A helical surface rich in carboxylates poses a chemical problem for a binder: acidic side chains are well solvated, and covering them is costly unless new hydrogen bonds replace those made with water. The site considered here, on a DUF1493 domain-containing protein from Enterobacterales, mixed such groups with nonpolar side chains. The binder was a nanobody.

Target sequence: MSQVIDDEVREFVKQELPLVTTLFLKVVEISDNSSLQGVYEPEDIAEMMEKYFQWFDVTPDSFSLHNYFPWEKKSIFSGNPVNAGKKPLTISMLIESAKAGCWIY

Starting nanobody sequence: QVQLVESGGGLVQAGGSLRLSCAVSGRTSSLRAVGWFRQAPGKEREFVAGITLILGLTYVADSAKGRFTISRDNAKNSVYLQMDSLKPEDTALYYCAAAREFSLRGLKRPEGYDYWGQGTQVTVSS

The predicted pose of the binder on its target:
């Protein structure tokens, strides 16, 4: 039962985000725990999240894009703490919120 | 079935402001986005601004950026277009439209919308 929701969310994210390829046209795969912000553009993620809340009937009241963007893809300057940036957004978070019926992060 | 009613149009001097309203009624729970379009005589309908109905993401055409702001009031089932610093070239019939499906490309095109209002005239005098 929980695997059905897991697979549905994974397939949804795969369908709703654009294919990302390397310069040699290899498809970039992303795991459940990888930060989506590291791979996808903010507006693509926002479009996907709009549809996610509707498709899975997830209450979005605690969700704010300000918690996730702008994203610092790497620490360019070692003097700034990386963990002071934005929260990662992951497929696991979407899965667990879909099971809960509301955004729990 | 969904009904859209625009209001707030009128005659205004250049540099002035107007606030357009789009009242949305009927089966509104199926809607995902509302857009404002405008059409001057002899021209095609052109995207002005759009808003998504779950997260409230807003998009504004380049010609209106910095001057127009789109917003919503869920309690009143209404979407607003605040138009500031109006110019004579903003003169047009303004339509609101609603979509059952959201995509960024579809938001900016008339073909992405399923329901249309009758329009409200905005006339900006020099």
């Amino acid at each position: 039962m929980s695997q059905v929701i897991d697979d549905e969310v994974r397939e949804f994210v795969k369908q709703e985000l654009p294919l990302v390829t390397t310069l040699f046209l290899k498809v970039v795969e992303i795991s459940d725990n990888s930060s989506l912000q590291g791979v996808y553009e903010p507006e693509d993620i926002a479009e996907m999240m709009e549809k996610y809340f509707q498709w899975f009937d997830v209450t979005p009241d605690s969700f704010s894009l300000h918690n996730y963007f702008p994203w610092e893809k790497k620490s360019i300057f070692s003097g700034n703490p990386v963990n002071a940036g934005k929260k990662p957004l992951t497929i696991s978070m979407l899965i667990e919120s879909a099971k809960a019926g509301c955004w729990i992060y | 079935q969904v009904q859209l009613v625009e209001s707030g149009g009128g005659l205004v001097q250049a540099g002035g402001s107007l606030r357009l309203s789009c009242a949305v009624s009927g089966r509104t729970s199926s809607l995902r986005a509302v857009g404002w379009f405008r059409q001057a005589p002899g021209k095609e309908r052109e995207f002005v601004a759009g808003i998504t109905l779950i997260l409230g993401l807003t998009y504004v055409a380049d010609s209106a950026k910095g001057r127009f702001t789109i917003s919503r009031d869920n309690a009143k089932n209404s979407v607003y277009l605040q138009m500031d610093s109006l110019k004579p070239e903003d003169t047009a019939l303004y339509y609101c439209a609603a979509a059952r499906e959201f995509s960024l490309r579809g938001l900016k095109r008339p073909e992405g919308y399923d329901y249309w209002g009758q329009g409200t005239q905005v006339t900006v005098s020099s």

All structures and binding outcomes were computational estimates, and none was measured. Numbering ran sequentially along each chain, not by an antibody scheme. Each variant was made from, and compared with, the current lead, initially the starting nanobody.

The first variant changed Leu53 to Tyr and Ile54 to Asn in CDR2, and Ser103 to Asp in CDR3. Both CDR2 residues had hydrogen-bonded through their backbones to target Glu50, Ile54 had rested on target Glu50 and Gln54, and Ser103 had grazed target Glu47. The prediction was essentially unchanged, and the lead was kept. Asn54 added a bond to the backbone of target Glu50 but left target Gln54, Tyr53 lost its backbone bond, and Asp103 made no lasting contact. Gains and losses may have canceled.

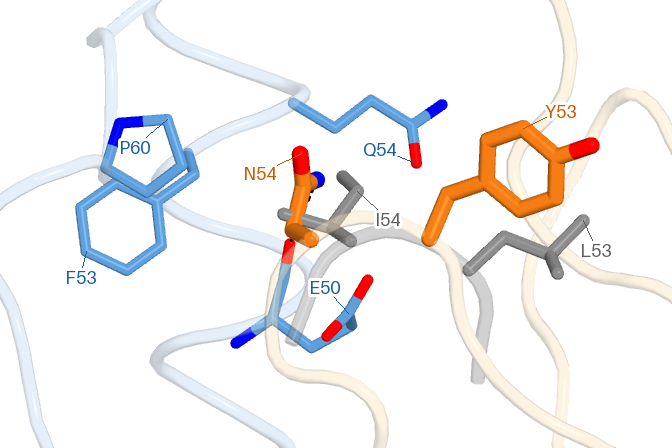
Ile54 to Asn and Leu53 to Tyr, with old side chains gray, new ones orange, and target Glu50, Phe53, Gln54 and Pro60 blue. Each close-up shows one of several predicted models, with close polar atoms joined by dashes; the discussion ignores those that don't recur across predictions.

Binder Phe102, which lay against target Glu47 and Glu50, was changed to Leu. This variant came out behind in the prediction. It could not be placed reliably on the target, perhaps because leucine covered the glutamates' methylene groups less well than a broad ring.

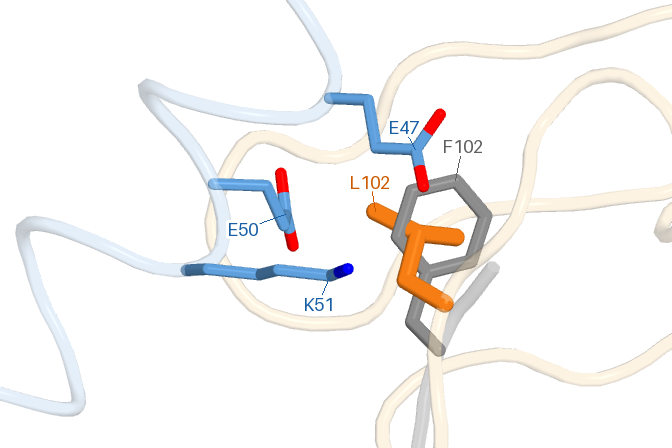
Phe102 to Leu, beside target Glu47, Glu50 and Lys51.

Next came Arg32 to His, Ile54 to His and Gly56 to Asn. Arg32, in CDR1, had hydrogen-bonded to target Gln54, Ile54 had contacted target Glu50 and Gln54, and Gly56 had skimmed target Glu50. The combination was expected to reduce affinity. No dependable binding geometry emerged, and no single change could be blamed.

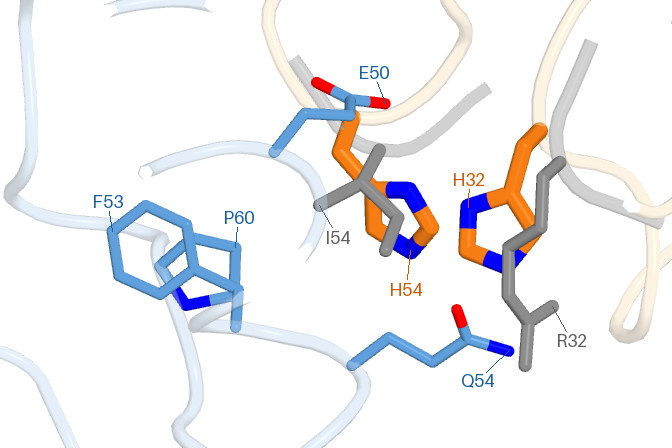
Ile54 to His and Arg32 to His, near target Glu50 and Gln54.

Another variant combined Leu31 to Asp, Arg32 to Ser and Leu53 to Arg. Leu31 had made no stable contact, Arg32 had bonded to and leaned on target Gln54, and the Leu53 backbone had bonded to target Glu50. It came out ahead in the prediction and became the current lead. Ser32 and Arg53 preserved those hydrogen bonds, Asp31 stayed unengaged, and binder Ile54 gained contact with target Phe53 and Pro60. CDR2 may have settled more snugly there, though the responsible change was not isolated.

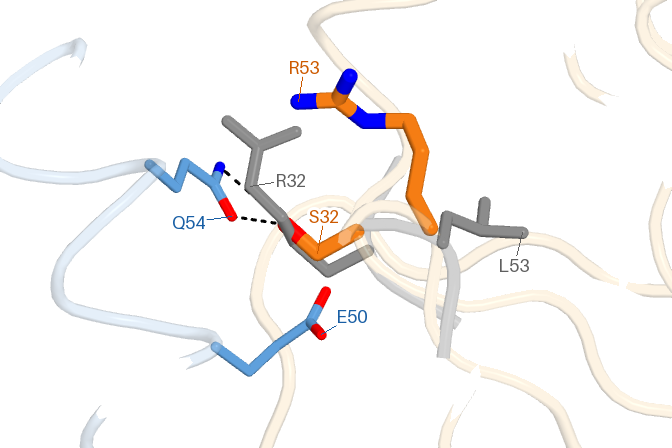
Arg32 to Ser and Leu53 to Arg, with target Glu50 and Gln54.

Binder Thr52, which sat against target Glu50 and hydrogen-bonded to it, was changed to Lys. The result was a large predicted loss, with no trustworthy placement. Although lysine complements glutamate in charge, it was probably too long for the space threonine occupied.

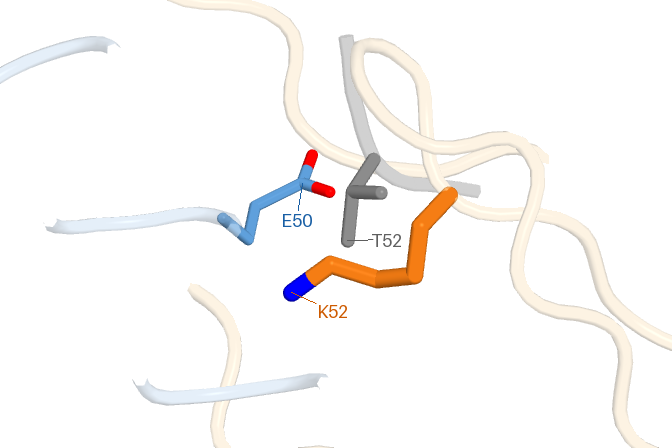
Thr52 to Lys, beside target Glu50.

Thr52 to Ser was then combined with Arg53 to Leu and Leu57 to Thr. The first two positions had bonded to target Glu50, while Leu57 had touched target Ala46. This variant fell far behind in the prediction, and its contacts were uncertain. Serine retained a hydroxyl, so lost nonpolar bulk at binder position 52 or 57 may have mattered, as may the removal of Arg53.

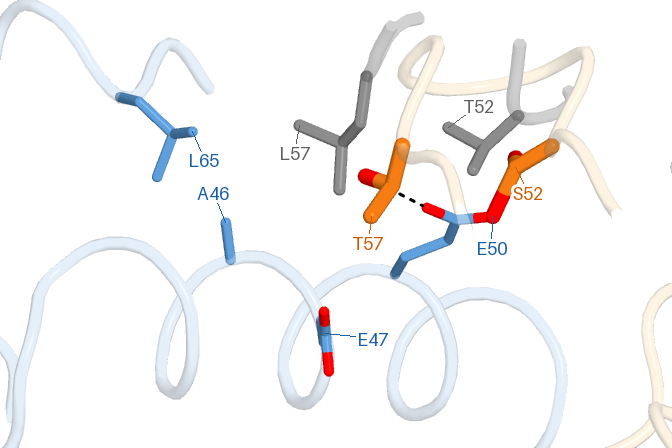
Leu57 to Thr and Thr52 to Ser, near target Ala46, Glu50 and Leu65.

Binder Ser103, only just in reach of target Glu47, was changed to Lys. The change was expected to reduce affinity. Lysine likewise only brushed that glutamate and formed no salt bridge, so the contacts did not explain the loss.

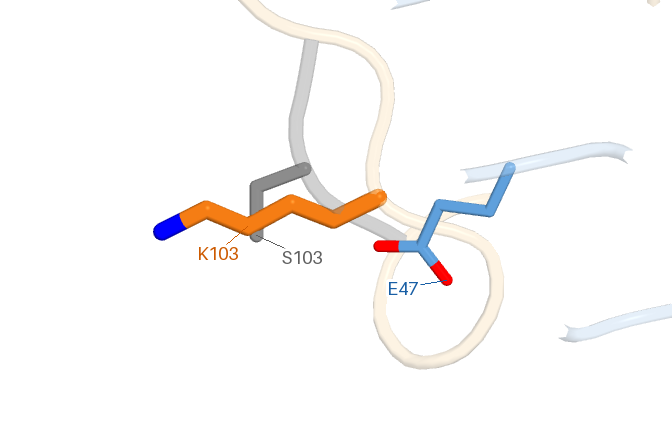
Ser103 to Lys, beside target Glu47.

Binder Leu55 was changed to Gly. Its side chain had nestled among target Met49, Glu50, Phe53 and Phe63, and its backbone had bonded to that glutamate. A large predicted loss followed, without a well-defined complex. Removing the side chain presumably left a hydrophobic patch unfilled and may also have loosened the loop.

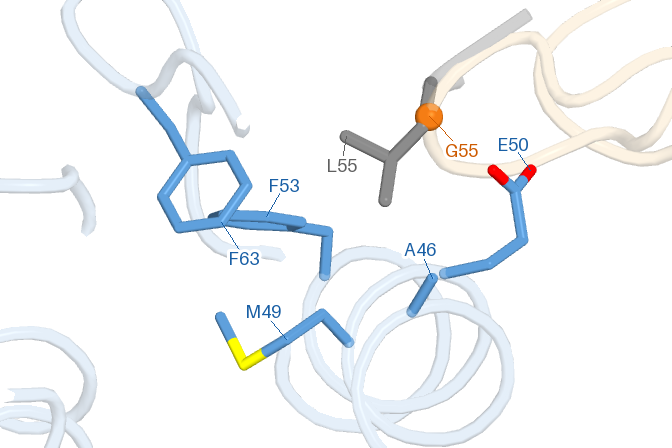
Leu55 to Gly, laid onto the lead's pose, with target Met49, Glu50, Phe53 and Phe63.

Binder Leu57, which in the current lead rested only on target Ala46, was changed to Met. This gave a predicted gain and was carried forward. Met57 reached target Ala46, Glu50 and Leu65; elsewhere, binder Leu104 picked up target Glu43, while binder Ile54 lost target Pro60. The longer, unbranched side chain probably followed the surface more closely than leucine could.

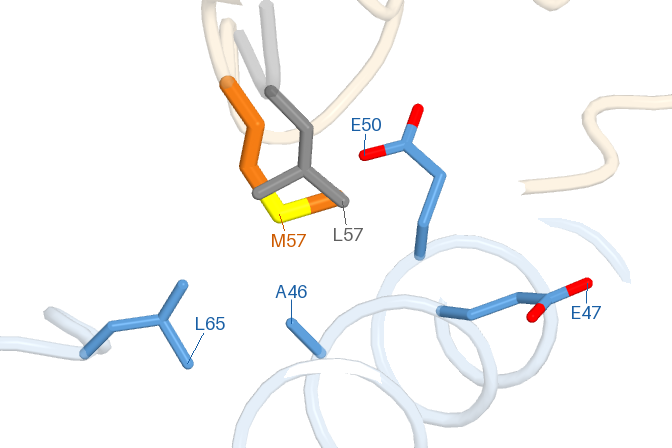
Leu57 to Met, among target Ala46, Glu50 and Leu65.

The next variant changed Thr52 to Tyr, Met57 to Phe and Leu104 to Asn. Thr52 had bonded to target Glu50, Met57 had covered target Ala46, Glu50 and Leu65, and Leu104 had contacted target Glu43 and Glu47. It came out far behind in the prediction and had no reliable orientation. Two new rings may have crowded CDR2, although their effects could not be separated from that of Asn104.

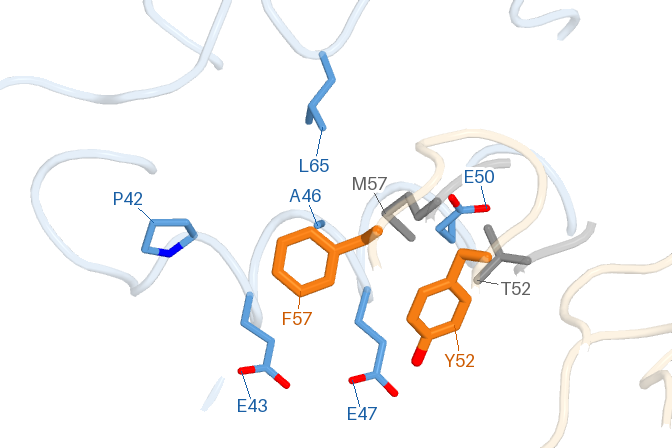
Met57 to Phe and Thr52 to Tyr, near target Ala46, Glu50 and Leu65.

Binder Leu104 was changed to His. The leucine had lain across target Glu43 and Glu47, bonding to the latter through its backbone. The change was expected to enhance affinity, and this variant became the current lead. His104 kept the backbone bond, lay against target Glu43 and Asp44, and added hydrogen bonds to target Asp44 and Glu47. Binder Arg105 gained a salt bridge to target Asp44, while binder Ser32 lost its bond to target Gln54. Imidazole likely suited this acidic cluster because it could both cover surface and donate hydrogen bonds.

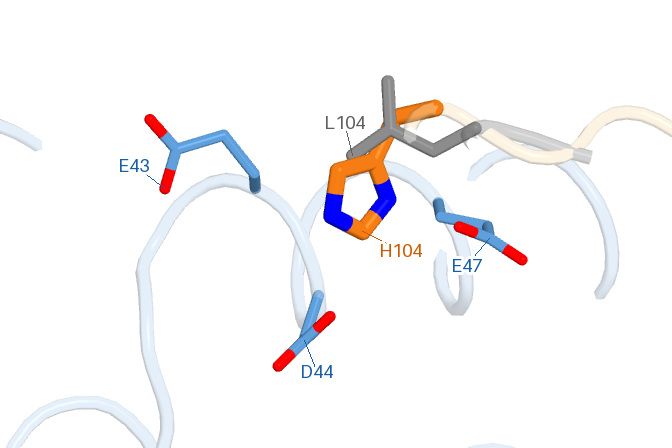
Leu104 to His, with target Glu43, Asp44 and Glu47.

Binder Ser32, now in only glancing contact with target Glu50 and Gln54, was changed to Leu. The predicted loss was large, and no clear binding mode remained. Serine's faint contacts did not explain this. Since the longer arginine had been accommodated earlier, leucine's branching or lack of polarity seemed a likelier cause than size alone.

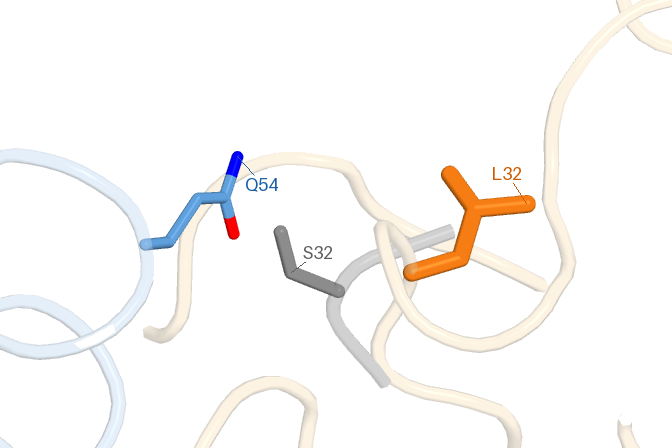
Ser32 to Leu, laid onto the lead's pose beside target Gln54.

Binder His104, which touched target Glu43 and hydrogen-bonded to target Asp44 and Glu47, was changed to Arg. This variant came out behind in the prediction. Arg104 formed salt bridges to target Asp44 and Glu47, but its backbone bond was gone, as was the bridge from binder Arg105. The new arginine may have displaced its neighbor, trading away well-placed interactions for its own.

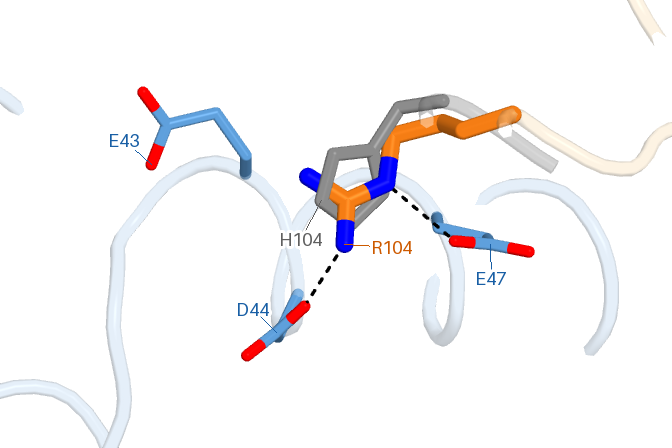
His104 to Arg, with target Glu43, Asp44 and Glu47.

Ser30 to Asp, Ile54 to Leu and His104 to Leu were made together. Ser30 had lacked a steady partner, Ile54 had touched target Glu50, Phe53, Gln54 and, once again, Pro60, and His104 had engaged the acidic cluster. The set was expected to reduce affinity greatly. Asp30 found no partner, Leu54 lost packing against target Glu50 and Pro60, and Leu104 held only target Glu47. The binder's Arg105 bridge disappeared, although its Ser32 regained the bond to target Gln54. Poorer contact in both CDR2 and CDR3 probably contributed.

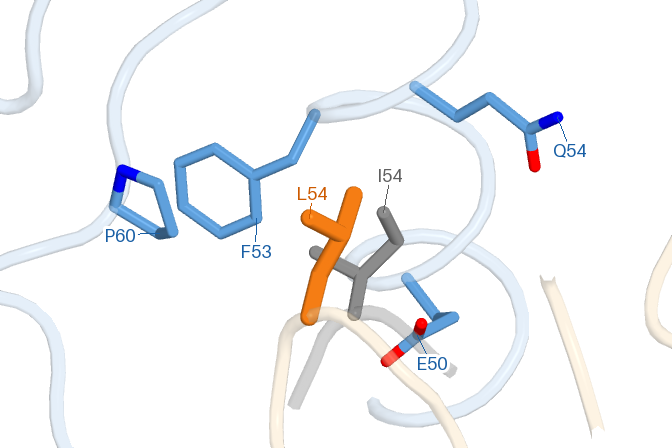
Ile54 to Leu, near target Glu50, Phe53, Gln54 and Pro60.

A further variant carried Ser29 to Gly, Arg53 to Glu and Leu55 to Phe. Ser29 had grazed target Gln54, the Arg53 backbone had bonded to target Glu50, and Leu55 had filled the hydrophobic patch. It fell far behind in the prediction, leaving its placement unresolved. Repulsion between binder Glu53 and the acidic surface was plausible, as was crowding by binder Phe55, but neither change was tested alone.

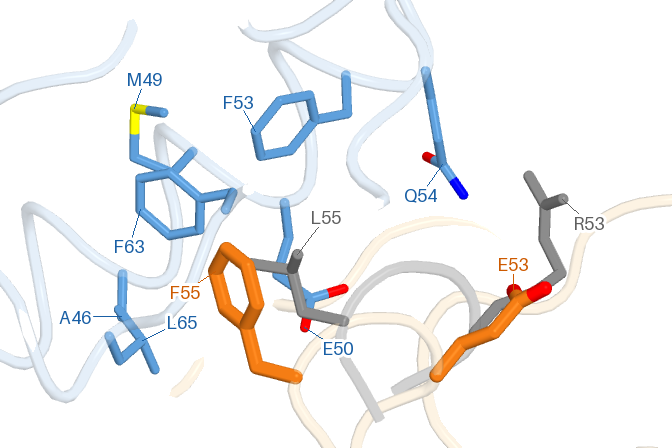
Leu55 to Phe and Arg53 to Glu, near target Met49, Glu50, Phe53 and Phe63.

Ser29 to Phe was combined with Thr52 to Phe and Ile54 to Leu. Ser29 had lightly touched target Gln54, Thr52 had bonded to target Glu50, and Ile54 had spanned target Glu50, Phe53, Gln54 and Pro60. The outcome was a large predicted loss, with no dependable contacts to inspect. Replacing the small, hydroxyl-bearing Thr52 with a ring was one possible cause among the three.

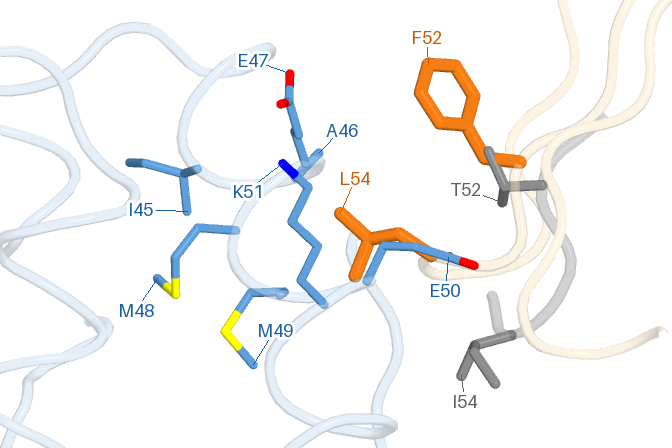
Ile54 to Leu and Thr52 to Phe, laid onto the lead's pose near target Ala46, Glu47 and Glu50.

Binder Thr52, the hydrogen-bond partner of target Glu50, was changed to Ile alone. This was expected to reduce affinity sharply, and the complex was poorly defined. Isoleucine keeps threonine's branching but replaces its hydroxyl with an ethyl group, suggesting that the hydrogen bond, the compact size or both were important.

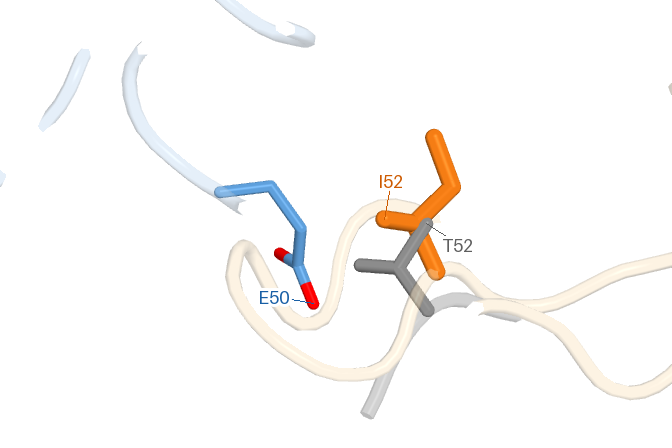
Thr52 to Ile, laid onto the lead's pose beside target Glu50.

Binder Ile54, resting on target Glu50, Phe53, Gln54 and Pro60, was changed to Met. The variant came out about level in the prediction, so the lead was retained. Met54 kept the same contacts, including the backbone bond, and binder Ser29 and Ser32 gained hydrogen bonds to target Gln54. Methionine apparently served as well as isoleucine, with the added bonds bringing no clear net benefit.

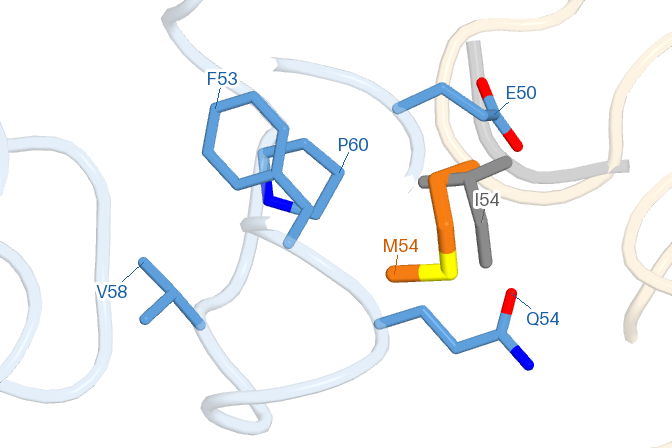
Ile54 to Met, with target Glu50, Phe53, Gln54 and Pro60.

The best design overall therefore carried Leu31 to Asp, Arg32 to Ser, Leu53 to Arg, Leu57 to Met and Leu104 to His. It came out far ahead of the starting nanobody in the prediction, with a confidently modeled interface.

Final nanobody sequence: QVQLVESGGGLVQAGGSLRLSCAVSGRTSSDSAVGWFRQAPGKEREFVAGITRILGMTYVADSAKGRFTISRDNAKNSVYLQMDSLKPEDTALYYCAAAREFSHRGLKRPEGYDYWGQGTQVTVSS

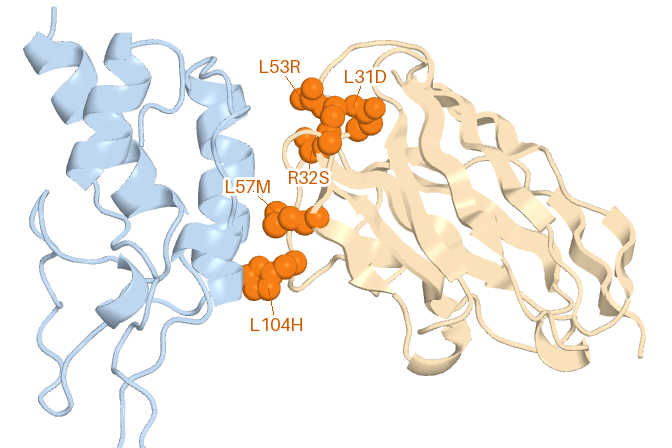
The whole final complex, with the target pale blue, the binder pale orange and side chains that differ from the start as orange spheres.

For this target, the predictions favored a binder that surrounded target Glu50 with hydrogen bonds, supplied by the hydroxyl of binder Thr52 and the backbone of binder residues 53 to 55. Around that center they favored nonpolar binder side chains: Ile or Met at 54, Leu at 55 against target Met49, Phe53 and Phe63, a flexible Met at 57, and an aromatic Phe at 102. At the acidic cluster of target Glu43, Asp44 and Glu47, they preferred a hydrogen-bonding His at binder position 104, with Arg105 free to form its salt bridge.

The predictions disfavored larger residues at binder position 52, smaller ones at 55 or 102, and leucine in place of the polar Ser32. They also argued against adding positive charge merely because the site was acidic: Lys at 52, Lys at 103 and Arg at 104 each brought a predicted loss, suggesting that fit and hydrogen-bond placement mattered more than charge alone.